# Side-chain replacements in a minibinder for shikimate kinase

The target is shikimate kinase from Bacteroidota.

Target sequence: MRIFLVGFMGSGKTTIGKILAEKLQYAFVDLDEVIESDLGESIHTCFETKGELYFRQKETICLKEIIEENIVIATGGGTPCFNDNLSYLKENGLLVYLNCSVDFLFYRLSAITNQRPLLKNIESEDFKNYISETLLQRETYYKNADIIYNVISNDLTQNTTNIINEINPLIYGKQATRKTQGRK

Starting minibinder: SVLAKAKKAAEEFFEKYNVKNRYMKLILAKIFAIEALKYGTNEDFEFSDDFMKTLREDLHYLRSIQQ

Folding the sequences together gives this model.
Amino acid sequence: MRIFLVGFMGSGKTTIGKILAEKLQYAFVDLDEVIESDLGESIHTCFETKGELYFRQKETICLKEIIEENIVIATGGGTPCFNDNLSYLKENGLLVYLNCSVDFLFYRLSAITNQRPLLKNIESEDFKNYISETLLQRETYYKNADIIYNVISNDLTQNTTNIINEINPLIYGKQATRKTQGRK
Amino acid sequence: SVLAKAKKAAEEFFEKYNVKNRYMKLILAKIFAIEALKYGTNEDFEFSDDFMKTLREDLHYLRSIQQ
């Protein structure tokens, strides 16, 4: 089984994903790290110098090259929103959305924002509006997930235990479907 | 005014770095205005190299939210 994590920056895809993989005895991979390794540069540099279209094509290629089974894949915040990636994610694994409120995302991102000398003095509402607009544009894609998990606390053990309890019935169903398709 | 100078500087920055998102523009324009207000009525100031470098780093952070 492949498990894909989707969600906004700050939703905990990497931290929750690593613990989830450990508890399932699955491998873990961060798609952004795979892309950066393939590019030989940061995603930020790629985006700025080669543009979004180039990055999104590379993202789709790298996503589809991850063919290992029993793996948790943390995707980028925009990954499900481009090309045929949403269909690919749903057809080739179990798609889990880490759903966070705008306020929760703001508080998680504020630790980083407050360290930046010029941004720390900007009103919270301006950042919340920036987050809210971006989330609104992406939410249609995220809500196509097989599991929509509401992240309401920073308790990683509770979050991963709750996610596993939702995954287990679907893992059995999805694996059974794949086995029958491959044998027919 | 220093605020008019800040607005012009922000617009030049948006064009140079291809900033299109409206809330990103609002945040960055406020940063220019806050910095300019430190000069009171002295319109002969220039935005320092340190300020401009920090601003570019903050643009990169704001853009990371979009990726």

Every structure and outcome here comes from a prediction model, and no binding was measured.

## Step 1: Y to V at position 23

The predicted effect is neutral, so the starting design stays. In the binder's second helix, Y23 lies against the target's N129, Y130 and E133. The smaller valine keeps Y130 and E133 but no longer reaches N129, which suggests the large ring is dispensable.

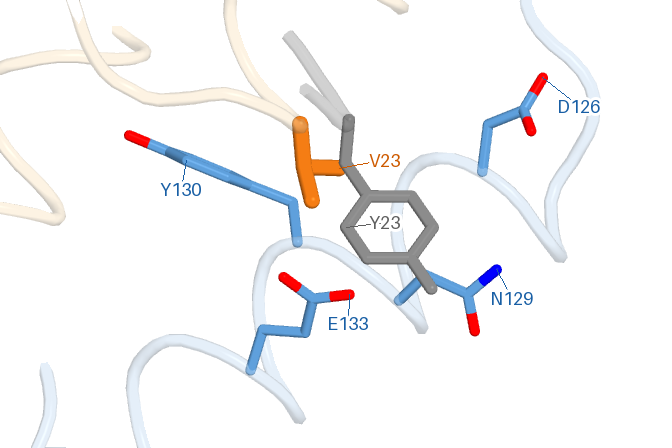
Y to V at position 23 near the target's N129, Y130 and E133, with the old side chain gray, the new one orange and target residues blue. The close-ups each come from a single predicted structure, whose polar contacts are dashed; the discussion ignores those that don't recur across predictions.

## Step 2: I to V at position 27, H to D at position 60

Together these have a negative predicted effect and are dropped. I27, in the second helix, rests on the target's I122, D126 and F127, whereas valine only grazes L119 and I122. In the third helix, D60 still meets the target's H44, but now hydrogen-bonds through its backbone. Thinner hydrophobic packing is a plausible cause, though either replacement could be responsible.

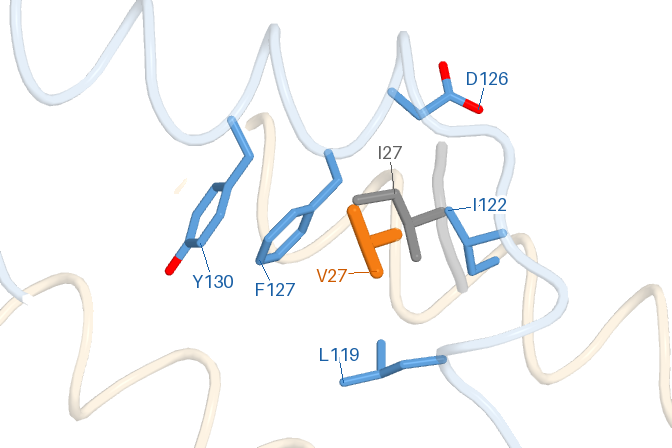
I to V at position 27, with the target's L119, I122, D126 and F127.

## Step 3: E to A at position 57, L to N at position 62

The predicted effect is strongly negative, and the pair is discarded. Both positions are in the third helix, where E57 makes a backbone hydrogen bond with the target's R116 and L62 nestles against its F127 and Y130. Afterward, the model cannot place the binder reliably. A polar asparagine probably suits that aromatic surface poorly, but its share of the damage is unknown.

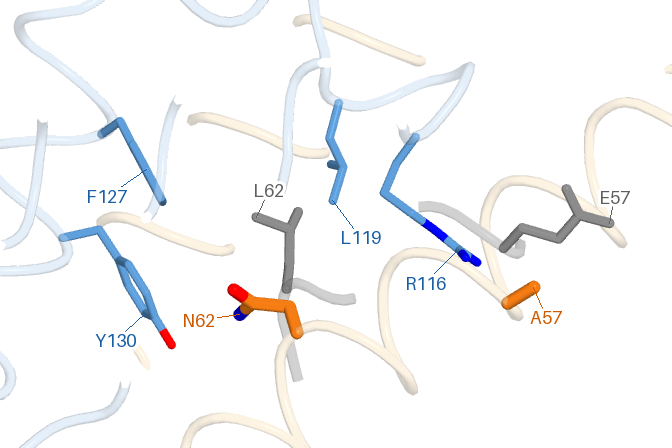
E to A at position 57 and L to N at position 62, with the target's R116, F127 and Y130.

## Step 4: Y to F at position 61

This replacement has a positive predicted effect and gives the best design so far. In the third helix, Y61 hydrogen-bonds to the target's T113 and the backbone of L109. Phenylalanine lacks the hydroxyl and gives up those bonds, but keeps touching I112, T113, R116 and L119 while adding M9 and F127.

The site is largely hydrophobic, so nonpolar packing may be enough here. The binder's Y17 and N18 also pick up contacts with the target's E48 and F47, respectively, so the gain need not be purely local.

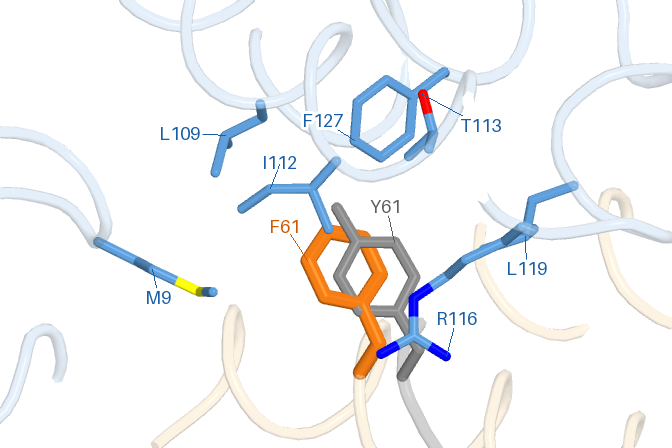
Y to F at position 61 among the target's M9, L109, I112, T113, L119 and F127.

## Step 5: L to K at position 26

Here the predicted effect is negative, and leucine stays. L26, in the second helix, hardly reaches the target's D126, while lysine forms a salt bridge with it. Farther away, the binder's Y17, N18 and R56 lose their contacts with the target's F47 and E48. The new charge pair looks favorable, and the local contacts do not explain the decline.

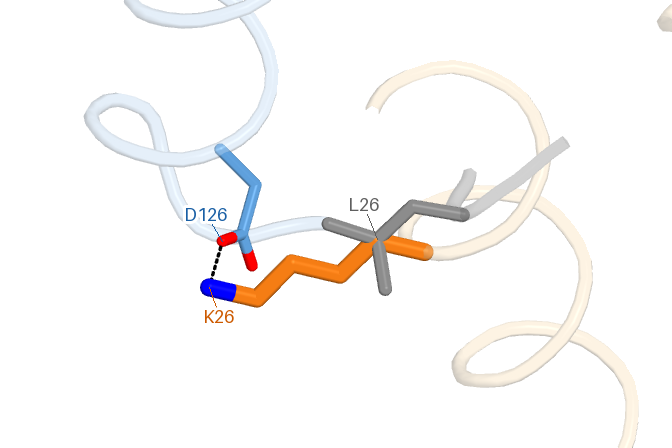
L to K at position 26 beside the target's D126.

## Step 6: L to I at position 26, K to S at position 30

The pair is predicted to be neutral and is not kept. Isoleucine settles against the target's D126. One helical turn along, serine loses the salt bridge that K30 made with D126 and only brushes I122, so that bridge seems expendable in this combination. The distant contacts lost in step 5 vanish here too, making them a doubtful explanation for that result.

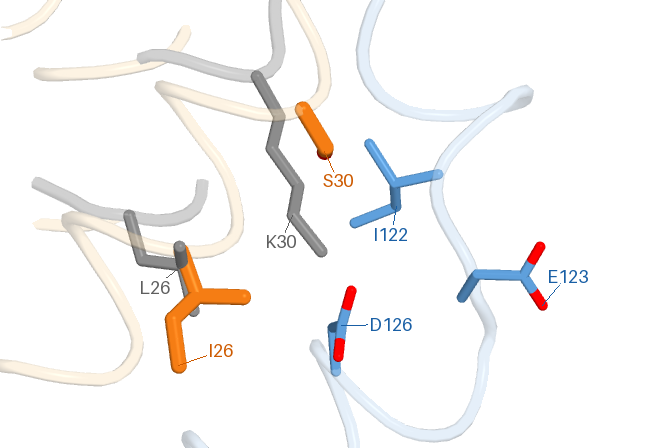
L to I at position 26 and K to S at position 30, near the target's I122 and D126.

## Step 7: F to P at position 51

A large negative predicted effect rules this one out. F51, in the third helix, leans on the target's L118, but proline makes no lasting contact. The binder's L62 also loses touch with the target's F127. Proline has no backbone NH to donate a helical hydrogen bond, so it may distort the helix as well as removing a hydrophobic contact.

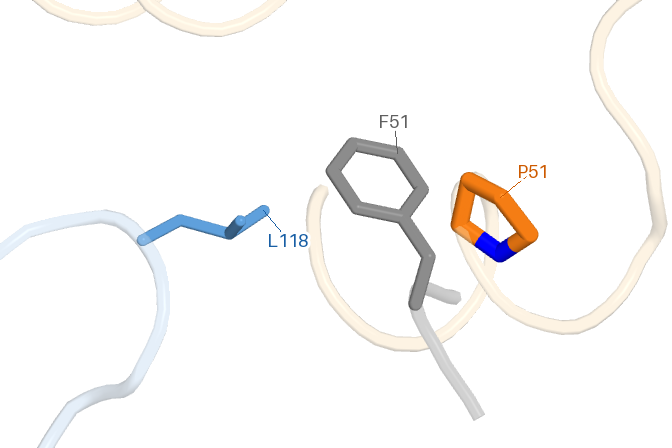
F to P at position 51 next to the target's L118.

## Step 8: L to F at position 62

The predicted effect is strongly negative, so L62 remains. Phenylalanine touches the same target residues as leucine, L119, F127 and Y130, and keeps the backbone hydrogen bond to Y130. Nearby, however, the binder's I27 comes away from F127. The bulkier ring may crowd this patch, although the contacts alone hardly account for so large a drop.

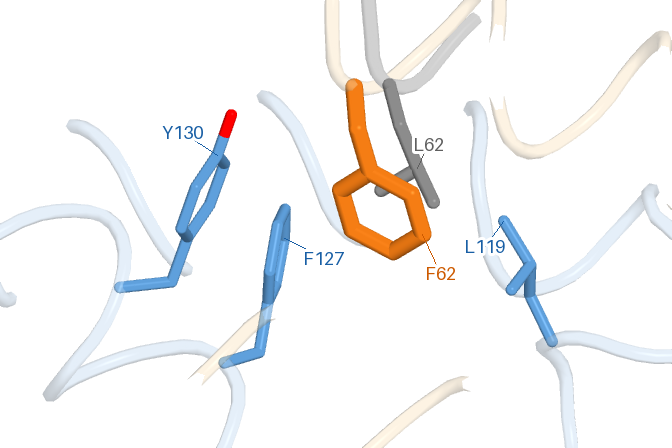
L to F at position 62 against the target's L119, F127 and Y130.

## Step 9: Y to G at position 23, Q to L at position 67

The predicted effect is positive, and both replacements join F61 in the best design so far. Glycine gives up the tyrosine's packing, leaving only a faint contact with the target's Y130. At the binder's C-terminus, leucine keeps the glutamine's contact with the target's I43 and its backbone hydrogen bonds to R56 and G78, and also reaches F47 and F55.

A nonpolar side chain against those aromatic rings is an appealing explanation. Neither replacement is tested alone, though, so the credit belongs to the pair.

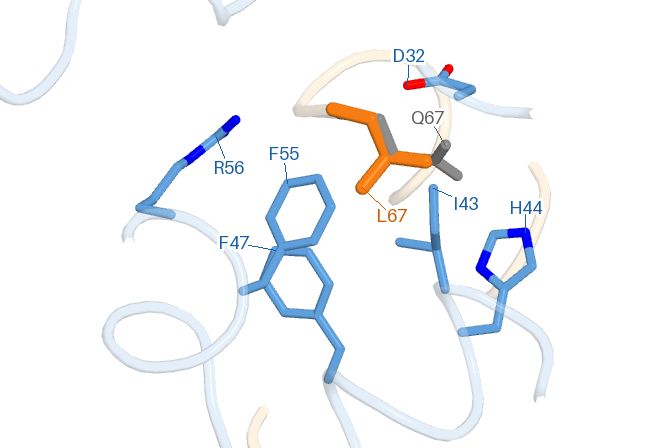
Q to L at position 67, with the target's I43, F47, F55 and R56.

## Step 10: D to W at position 58, I to N at position 65

This combination has a strongly negative predicted effect and is set aside. Both positions are in the third helix. Tryptophan trades D58's salt bridge with the target's R116 for contact with I122. Asparagine stays beside the target's F8, M9 and Y130, but loses I65's packing on F127 and its backbone hydrogen bond to R138. A polar amide in this greasy pocket could be costly, as could the bulk of tryptophan.

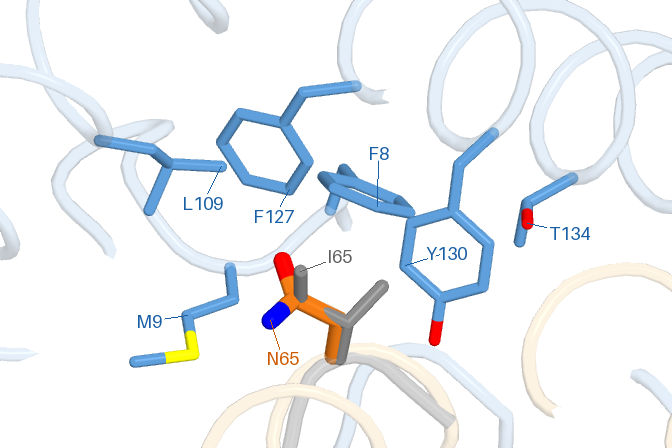
I to N at position 65 among the target's F8, M9, F127 and Y130.

## Step 11: I to K at position 31, D to K at position 58

The predicted effect is neutral, leaving the best design so far unchanged. I31, in the second helix, covers the target's L118, L119 and I122, while lysine instead hydrogen-bonds to the backbone of N121. K58 loses the salt bridge to the target's R116 but bonds to the backbone of L118 and K120. These new bonds may offset the losses. Losing the R116 bridge is therefore unlikely to explain step 10 by itself.

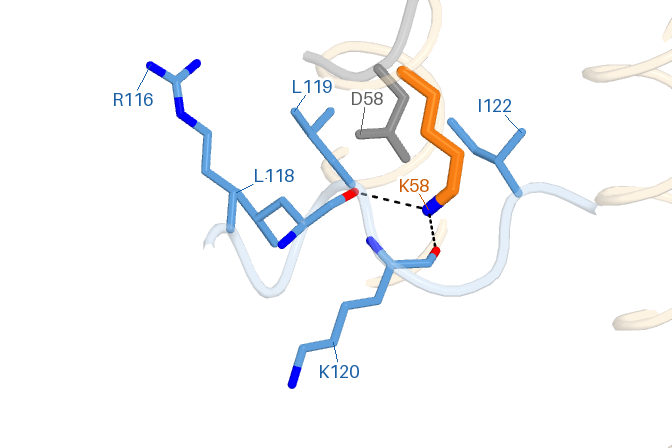
D to K at position 58, with the target's R116, L118, L119 and K120.

## Step 12: R to K at position 22

The prediction shows essentially no effect, and arginine is retained. R22, in the second helix, forms a salt bridge with the target's E133. Lysine carries the same charge but finds no steady partner, so this bridge appears to contribute little.

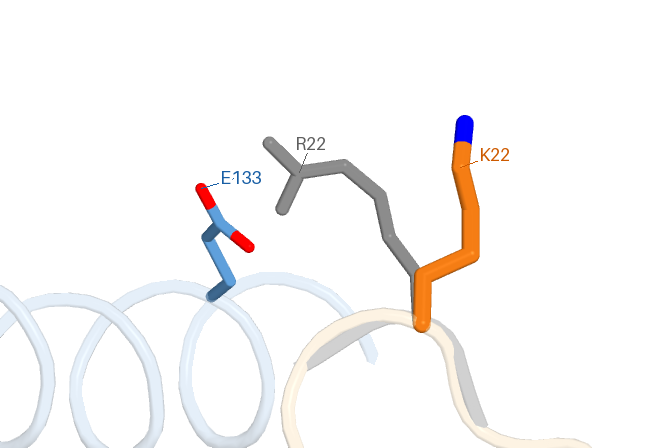
R to K at position 22 near the target's E133.

## Step 13: D to E at position 58, F to Y at position 61

These two are neutral in their predicted effect and are not carried forward. The longer glutamate keeps the salt bridge with the target's R116 and extends to P117 and L118. Tyrosine regains its hydrogen bonds to the target's T113 and L109 backbone, this time while also touching M9 and F127. The hydroxyl is thus tolerated in this setting, which limits how far step 4 can be generalized.

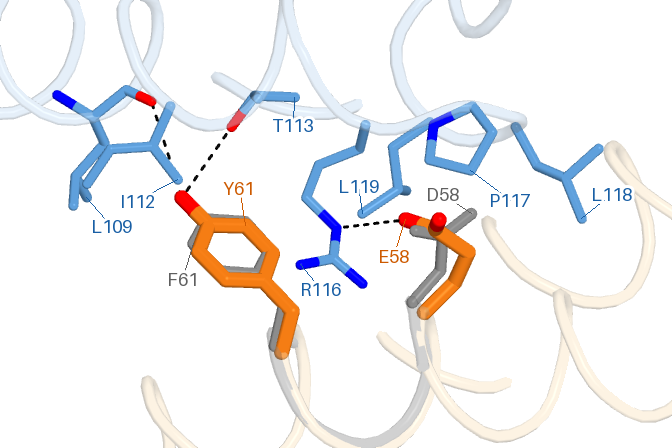
D to E at position 58 and F to Y at position 61, with the target's L109, T113, R116 and L118.

## Step 14: F to M at position 61

For methionine the predicted effect is neutral, so F61 stays. The flexible side chain still meets the target's M9, I112, T113 and L119, but not F127. Meanwhile the binder's E57 gains a salt bridge with the target's R116. This site seems to accept a large nonpolar group without requiring a ring.

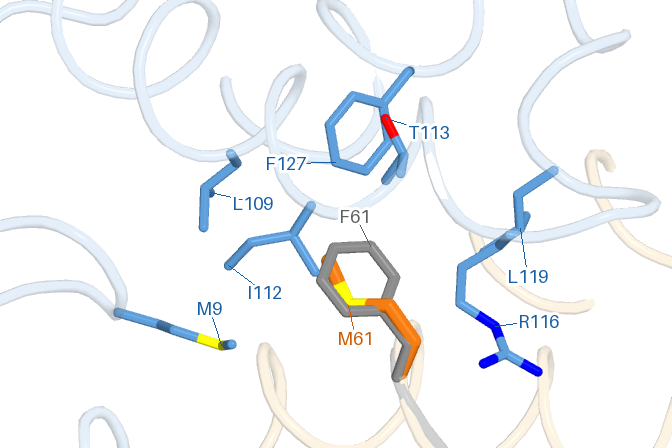
F to M at position 61 among the target's M9, I112, T113, L119 and F127.

## Step 15: H to L at position 60

No appreciable effect is predicted, and histidine is kept. Leucine still rests on the target's H44 but cannot make H60's hydrogen bond to E48. The binder's R63 forms a salt bridge with E48 instead, which may compensate.

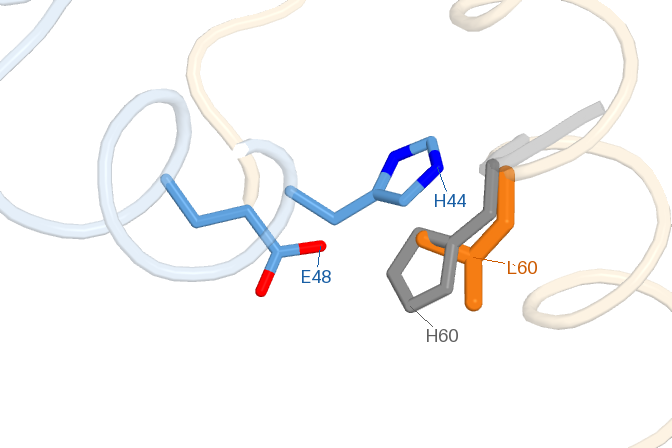
H to L at position 60 beside the target's H44 and E48.

## The final design

The best design overall comes from step 9 and carries Y to G at position 23, Y to F at position 61 and Q to L at position 67. Its predicted improvement over the start is large, and the model is confident in the interface.

Final sequence: SVLAKAKKAAEEFFEKYNVKNRGMKLILAKIFAIEALKYGTNEDFEFSDDFMKTLREDLHFLRSIQL

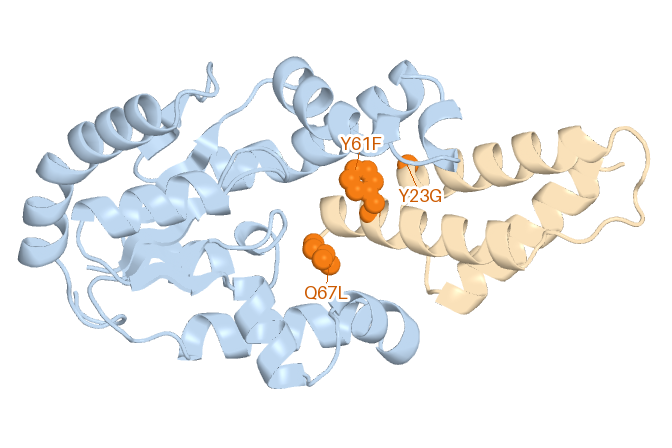
The whole final complex, with the target pale blue, the binder pale orange and the side chains that differ from the start as orange spheres.

## What this target wants from a binder

The predictions favor well-fitted hydrophobic side chains along the binder's third helix. Leucine at 62 suits the target's L119, F127 and Y130, and F51 covers its L118. Position 61 takes a large, mostly nonpolar group: phenylalanine is the choice here, with methionine comparable and tyrosine comparable alongside E58. On evidence from paired replacements, the predictions also favor isoleucine at 27 and 65, near the target's F127, and leucine at 67, against its I43, F47 and F55.

Polar contacts look more negotiable. Binder positions 22, 30, 58 and 60 can each lose a salt bridge or hydrogen bond in at least one setting with little predicted cost, and position 23 needs no large side chain.

The predictions argue against proline at 51, phenylalanine at 62 and lysine at 26, despite its new salt bridge. Asparagine at 62 or 65, tryptophan at 58, valine at 27, alanine at 57 and aspartate at 60 also deserve caution, though each appears only as half of an unfavorable pair.